The surface that this nanobody covers on AllR, an HTH-type transcriptional repressor from Gammaproteobacteria, is built from helices, a strand and nearby loops, and it mixes aromatic side chains with charges of both signs. All structures here are models, and every effect on binding comes from a computed score for the interface rather than from an experiment.

Target sequence: MSATDIKKPRGRPRQTAIESAPAKALDKGLSALRRIAESDGISLNDLSLDLEMPLATLHRLLLTLESHGFVRQSKSDATWSIGIEAFRVGSAFPRAAKLLSIARPVLKDLALKTGETANLGVIDQSEVIFIAQHETHHAIRAFFRPGSRSSWHSSGIGKVIVAFSDPLDQRSQLEKAPFEQFTQHTLVQVDELIQELKRIRNVGYAFDQEERFIGMRCIGAPVFNSNNQVVAGISISGPVARMSDDLIVQLGQETARHGEEISKQLGAGADH

Starting nanobody: EVQLVESGGGLVQAGGSLRLSCVASGITIGNHYMAWYRQPPGNERDWVATIFRGRTKYADSVKGRFTVSRDNAKNTLYLQMNSLEPEDTATYYCWDDLHDIWGQGTLVTVSS

Modelled complex:
Amino acid sequence: MSATDIKKPRGRPRQTAIESAPAKALDKGLSALRRIAESDGISLNDLSLDLEMPLATLHRLLLTLESHGFVRQSKSDATWSIGIEAFRVGSAFPRAAKLLSIARPVLKDLALKTGETANLGVIDQSEVIFIAQHETHHAIRAFFRPGSRSSWHSSGIGKVIVAFSDPLDQRSQLEKAPFEQFTQHTLVQVDELIQELKRIRNVGYAFDQEERFIGMRCIGAPVFNSNNQVVAGISISGPVARMSDDLIVQLGQETARHGEEISKQLGAGADH
Amino acid sequence: EVQLVESGGGLVQAGGSLRLSCVASGITIGNHYMAWYRQPPGNERDWVATIFRGRTKYADSVKGRFTVSRDNAKNTLYLQMNSLEPEDTATYYCWDDLHDIWGQGTLVTVSS
């Protein structure tokens, strides 16, 4: 609360560095890399259209990325896909390997007990990144591409992580308005989000009531480390027809119980 | 009426200890998300510690010296303050998140 009144540097702002990438060629190359990662192979032409980037410029960037192993071109259809170096470099991030090994059995149990897809996600800046999943066997089910991102304000995992974050971090997230409206149910006003975060802290889980996708619900619960800091969220996601109003409290409690199990194994204590 | 009332403040020498109490009336604090804040003289209110269902967190400046706890039978939140330093001098406030209510504060003065 009072930390918002600690003035950030009153000297020269860094406006130009934030708005414009200092190394434009690198920025463009990273954008291409991200777009390729979101595909199952993409042609140079399609990538050029998606990024609004000239073919010759894009091709030079792809050749550079390929020379370092970050992308590769299929010889059979000339599409571009992620190369092994991207995996190797990204593997340095999972210092959460302990988290994943603990979480995977818990995700399986949660999915079996609820009949819905169970997820584990972390927050990066203002977005949830899904890092593990156990799918339900139902034909109609939630599916999230590994590594996909979702804004925190429309995500059960995102809302619960922000709700249990330290006050300064929570305020930082709220100051990133405006919040995109994805459906008529998306909470986009700061005062609405404040009240939602308060409700989440009271009940111990977050409810995504069709806030990202019409027809889909998500319930998220926090995962704490040994310092009682929220480090992840566990969730279930499924269609409204299965995750009916009369089940939400029960599903919320079950999801929270599974989050507690992961937290316990990470060394978090109820009485710390 | 719903109230939080802090007590236990006072004058203490550096290195000493105090235990602050926050008694709730008109509500049951149960497992509520609650916090202690402090306002040093002439400064903004700063977060000190949080408790939710027995999980506790502390600002870096007080970690290892302060302990937040609660007694649901007495409907009371506590802040145990050890190894007090002059920089801990402030008015200390109790806050209940669910009802968005603050106590009136209790003054702690730490002399050198």

Residues are numbered sequentially along each chain, not by an antibody scheme. At the start, the binder's CDR1 and CDR2 meet target Phe164 and Arg201, and CDR2 extends to Phe224, Asn228 and Glu260. CDR3 lies against the helix bearing Arg201 and Asn202, while the binder's framework Trp47 rests on target Asp166 and Pro167.

## Candidate 1: F52P and D97G

Binder Phe52 in CDR2 lies against target Phe164 and Arg201, and Asp97 in CDR3 forms a salt bridge with that same arginine. Replacing them with proline and glycine gives a candidate that scores far below the starting design.

The model finds no reliable placement for it. Losing both a ring and a countercharge around Arg201 is a plausible cause, as is altered loop geometry, but the two edits cannot be separated.

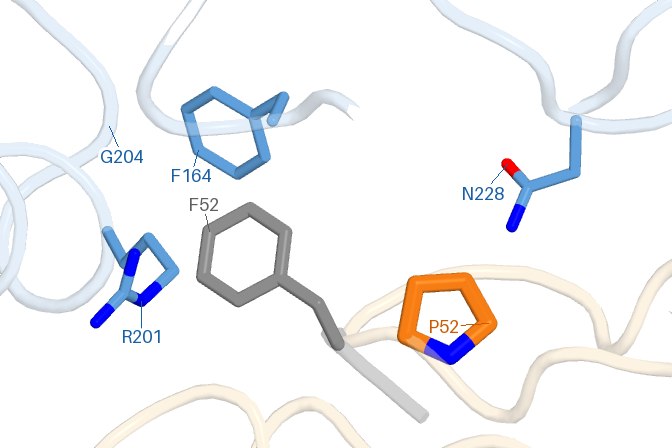
F52P near target Phe164 and Arg201, with the old side chain in gray, the new one in orange and target residues in blue. These views use one predicted model apiece and draw its polar contacts as dashes; the text follows the consensus of the predictions, so the two can differ.

## Candidate 2: G54K and L98Y

This candidate puts lysine at binder Gly54, which only grazes the target's C-terminal tail, and tyrosine at Leu98, which rests on target Asn202. It underperforms the starting design by a wide margin in silico.

Its position on the target is uncertain. Both edits add bulk, but there are no dependable contacts to show which is responsible.

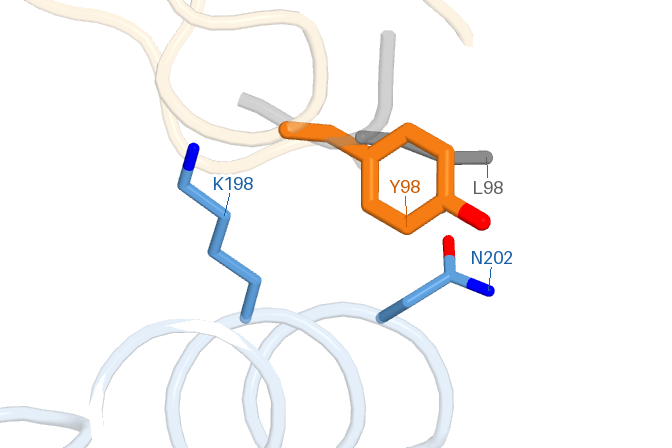
L98Y beside target Lys198 and Asn202.

## Candidate 3: Y33N and K57N

Two binder residues become asparagine. Tyr33 in CDR1 sits against target Phe164 and Arg201, while Lys57 in CDR2 hydrogen-bonds to the Phe164 backbone, pairs with Asp166 and touches Asn228. Together the edits are predicted to be very harmful.

No trustworthy complex emerges. Short, neutral asparagine offers neither an aromatic face nor lysine's reach and charge, so either loss could matter.

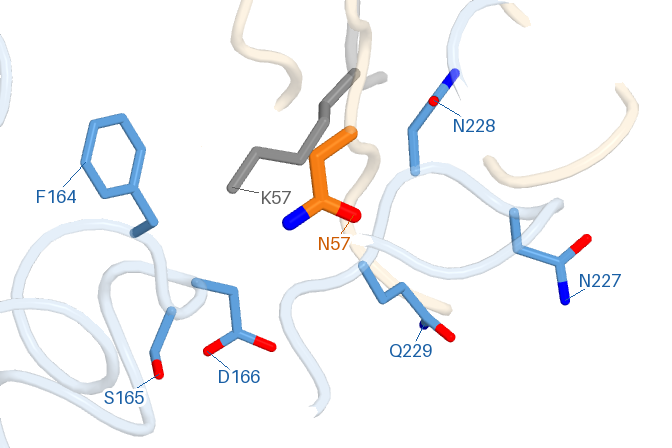
K57N among target Phe164, Asp166 and Asn228.

## Candidate 4: D97Y

Here tyrosine alone replaces binder Asp97, the salt-bridge partner of target Arg201. By the score, the result is far inferior to the starting design.

The model cannot dock it with confidence. A single edit is responsible this time, which suggests that Arg201 needs a compact acid opposite it, that a ring does not fit there, or both.

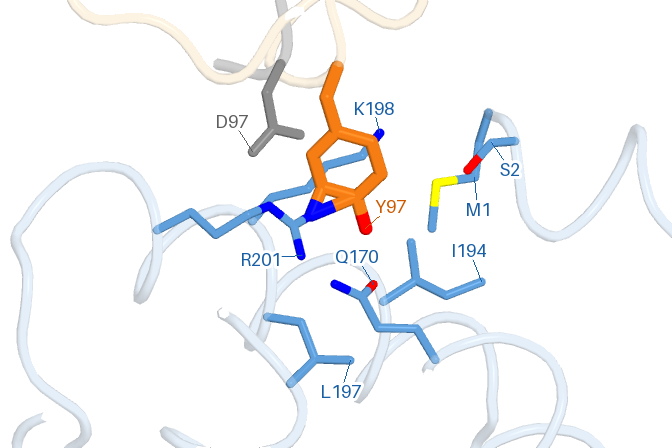
D97Y near target Lys198 and Arg201.

## Candidate 5: R55E and T56L

Binder Arg55 lies along target Phe224 and Asn228 and pairs with Glu260, and its neighbor Thr56 makes a backbone hydrogen bond to Asn228. With glutamate and leucine in their places, the candidate scores far below the starting design.

No clear binding mode remains. The new acid would probably be repelled by Glu260, although leucine may also disturb the loop.

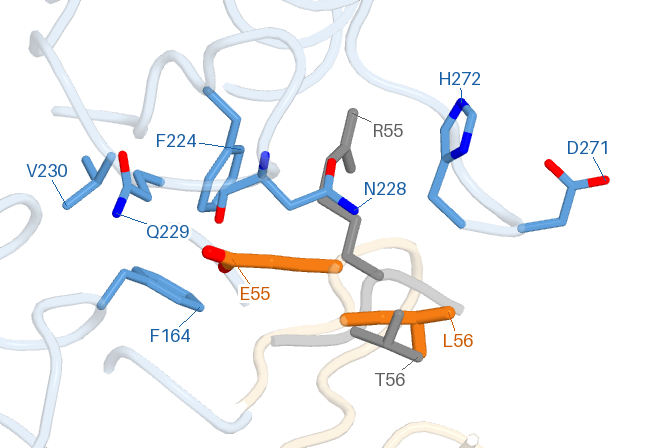
R55E and T56L laid onto the earlier design's pose, near target Phe224 and Asn228.

## Candidate 6: H32Y and L98W

Tyrosine replaces binder His32, a CDR1 residue with no consistent target contact, and tryptophan replaces Leu98 next to target Asn202. The pair is predicted to do severe harm.

The modelled placement is unreliable, so the contacts offer no explanation and neither edit can be singled out.

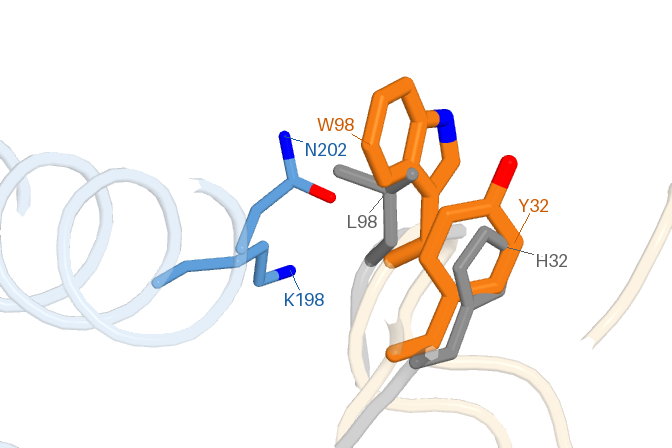
L98W and H32Y laid onto the earlier design's pose, with target Lys198 and Asn202.

## Candidate 7: D100R

This edit reverses the charge of binder Asp100, a CDR3 residue that just brushes target Lys198. It is predicted to be roughly neutral, and the starting design remains the best design so far.

The nanobody, however, docks differently. Arg100 forms salt bridges with target Glu196 and Glu211, hydrogen-bonds to the Phe207 backbone and touches Gln209, while sitting close to the like charges of Lys159 and Arg199. The tie therefore says little about whether arginine suits the original site.

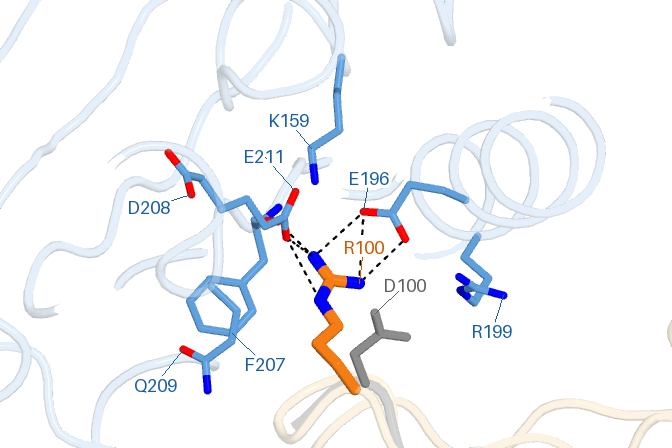
D100R with the old binder laid onto the new pose, near target Glu196, Phe207 and Glu211.

## Candidate 8: R55F

Phenylalanine takes the place of binder Arg55, which touches target Phe224 and Asn228 and pairs with Glu260. The candidate underperforms the starting design in silico.

The ring meets target Phe224 and Ala268, but this position no longer engages Asn228 or Glu260, and binder Phe52 loses touch with target Arg201. The new nonpolar contact apparently does not make up for these losses.

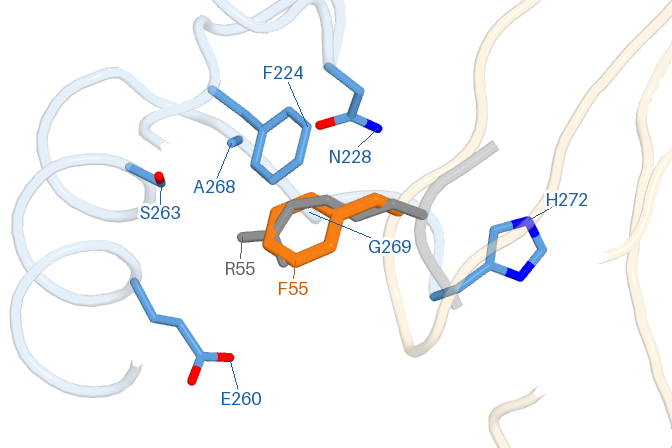
R55F among target Phe224, Asn228, Glu260 and Ala268.

## Candidate 9: R55S and D97Y

Serine replaces binder Arg55, the partner of target Glu260, and tyrosine again replaces Asp97, the partner of Arg201. This combination falls far below the starting design in score.

It has no convincing position on the target. D97Y was already very damaging alone, so little can be learned about the serine.

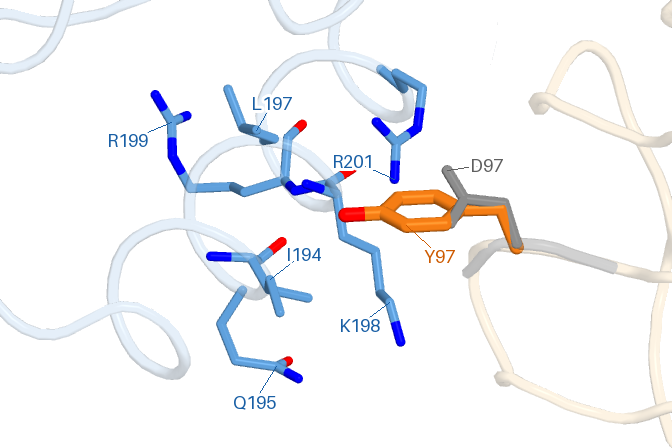
D97Y laid onto the earlier design's pose, near target Lys198 and Arg201.

## Candidate 10: L98I

Binder Leu98, in contact with target Asn202, becomes its isomer isoleucine. The edit is predicted to be harmful.

Even this modest change leaves the docking uncertain. Branching closer to the backbone may suit CDR3 poorly, but no contacts confirm that.

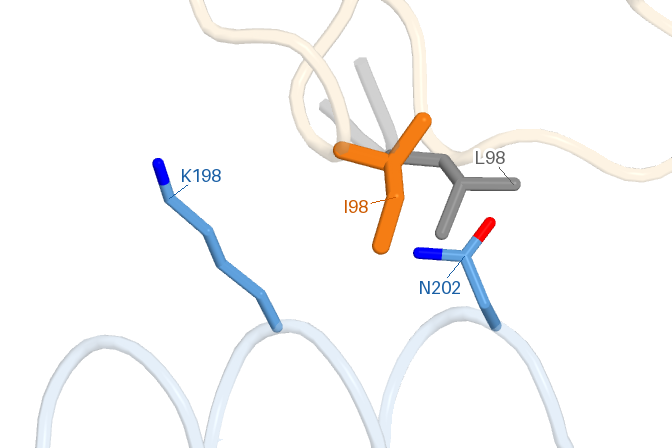
L98I beside target Lys198 and Asn202.

## Candidate 11: G54S and R55Y

Serine replaces binder Gly54, at the fringe of the target's tail, and tyrosine replaces Arg55, with its contacts to target Phe224, Asn228 and Glu260. The candidate outperforms the starting design in silico and becomes the best design so far, carrying both edits forward.

Tyr55 nestles against target Phe224, Asn228, Ala268 and Gly269, whereas Ser54 only skims Gly269 and Ala270. Binder Arg53 takes over the salt bridge to Glu260, though Phe52 again loses contact with Arg201. Compared with R55F, broader packing and a partner for Glu260 may explain the gain, but the serine could contribute too.

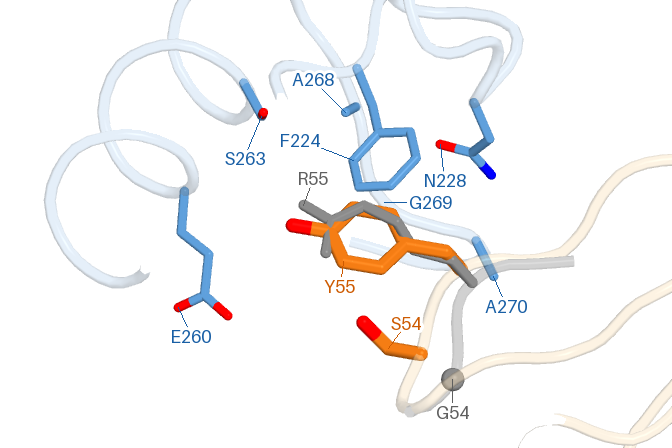
R55Y and G54S near target Phe224, Asn228, Ala268 and Gly269.

## Candidate 12: S54K and D100S

In the new design, binder Ser54 lightly touches the target's tail and Asp100 forms a salt bridge with target Lys198. Changing them to lysine and serine gives a candidate far superior by the score to the best design so far, and both edits are kept.

Lys54 lies against target Gly269, and Ser100 hydrogen-bonds to Lys198. Added positive charge may suit the area around Glu260, but the contacts do not account for so large a gain or divide it between the edits. Lys54 also appeared in candidate 2, so that result probably reflects L98Y or the different background.

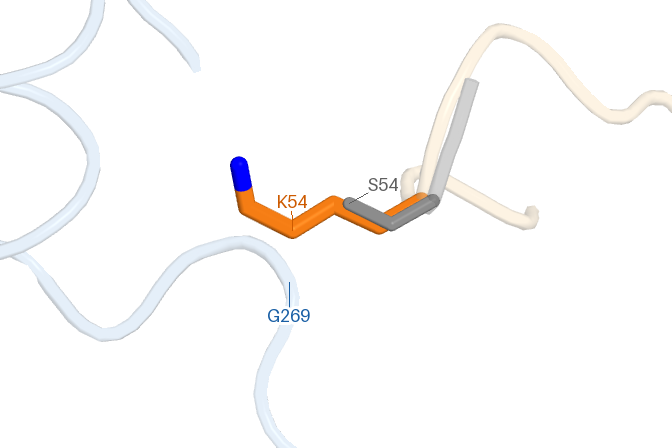
S54K beside target Gly269.

## Candidate 13: F52W

Binder Phe52, which now touches only target Phe164, is enlarged to tryptophan. The edit is predicted to be helpful, and this candidate becomes the best design so far.

Trp52 reaches target Phe164, Gly204 and Phe224 and hydrogen-bonds to the Arg201 backbone. Binder Arg53 moves from Glu260 to the backbone of target Val203, and Lys54 pairs with Glu260 instead. The indole probably fills the space between the target's phenylalanines better, and it brings a hydrogen-bond donor that phenylalanine lacks.

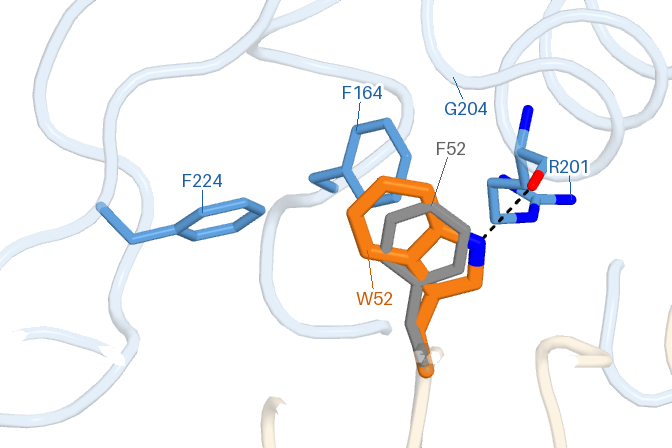
F52W among target Phe164, Arg201, Gly204 and Phe224.

## Candidate 14: W52L

Leucine replaces binder Trp52, which spans target Phe164, Gly204 and Phe224 and bonds to the Arg201 backbone. The candidate scores far below the best design so far, so tryptophan stays.

Leu52 touches only Phe164, and the nanobody shifts. Binder Tyr33 and Lys57 lose their contacts with Phe164, and Arg53 leaves Val203 for Glu260. A large ring at position 52 seems to hold its neighbors in place, which hydrophobicity alone does not achieve.

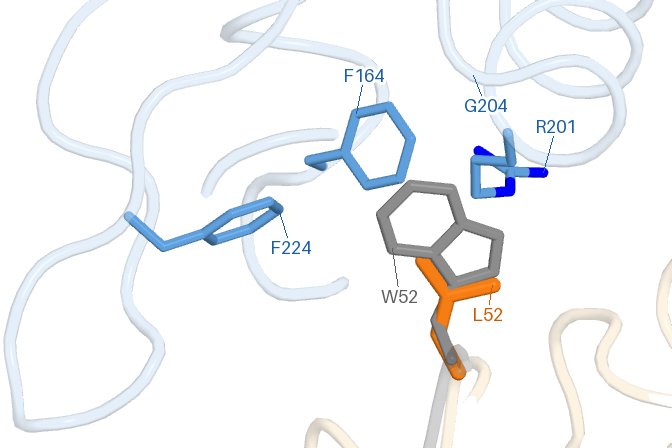
W52L among target Phe164, Arg201, Gly204 and Phe224.

## Candidate 15: L98W

Binder Leu98, still resting on target Asn202, becomes tryptophan, this time with no accompanying edit. The candidate scores about level with the best design so far, and leucine is retained.

Trp98 touches target Lys198 as well as Asn202, with no predicted benefit. Bulk is evidently tolerated here, so the result for candidate 6 may stem from H32Y or from the earlier background.

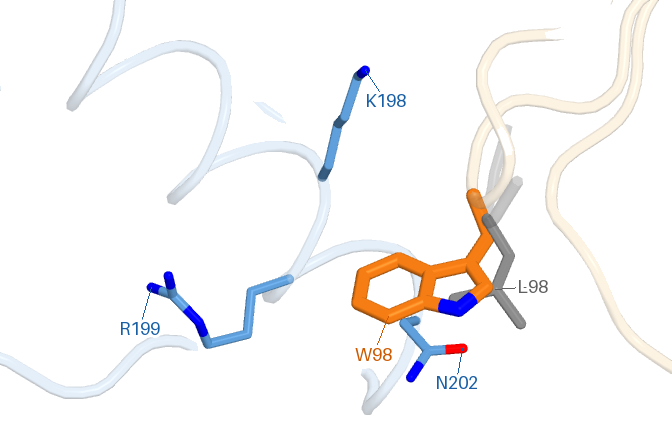
L98W near target Lys198 and Asn202.

## What this target wants from a binder

The best design overall is candidate 13, which differs from the start by F52W, G54K, R55Y and D100S. It scores far above the starting design, and its interface is modelled with confidence.

Final nanobody: EVQLVESGGGLVQAGGSLRLSCVASGITIGNHYMAWYRQPPGNERDWVATIWRKYTKYADSVKGRFTVSRDNAKNTLYLQMNSLEPEDTATYYCWDDLHSIWGQGTLVTVSS

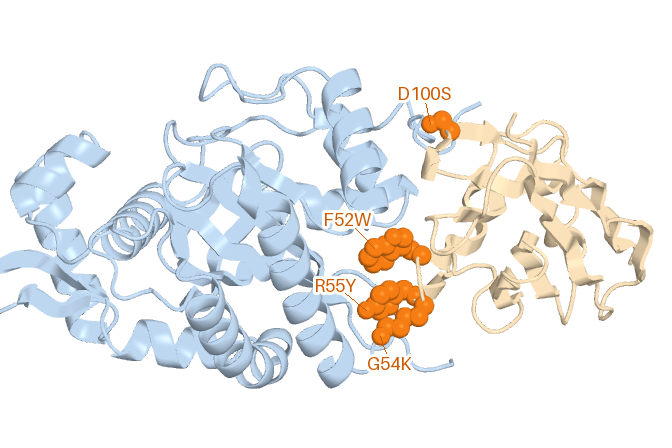
The whole final complex, with the target in pale blue, the binder in pale orange and side chains that differ from the start as orange spheres.

The predictions favor an aromatic core over target Phe164 and Phe224. Tryptophan at binder position 52 has the clearest support, flanked by Tyr33 and by Tyr55, which was gained alongside another edit. Around this core, they favor complementary charges: binder Asp97 opposite target Arg201, Lys57 opposite Asp166, and a basic CDR2 residue, finally Lys54, opposite Glu260. Only Asp97 among these final charges was changed alone. Binder Trp47 and Thr56 keep their contacts with target Pro167 and Asn228. In CDR3, leucine or tryptophan serves at position 98 in the final design, and a small polar serine suffices at 100, beside target Lys198.

The predictions argue against leucine at binder position 52, tyrosine at 97, isoleucine at 98 and phenylalanine alone at 55. On the weaker evidence of paired edits, they also discourage proline at 52, an acid at 55, and shortening Tyr33 and Lys57.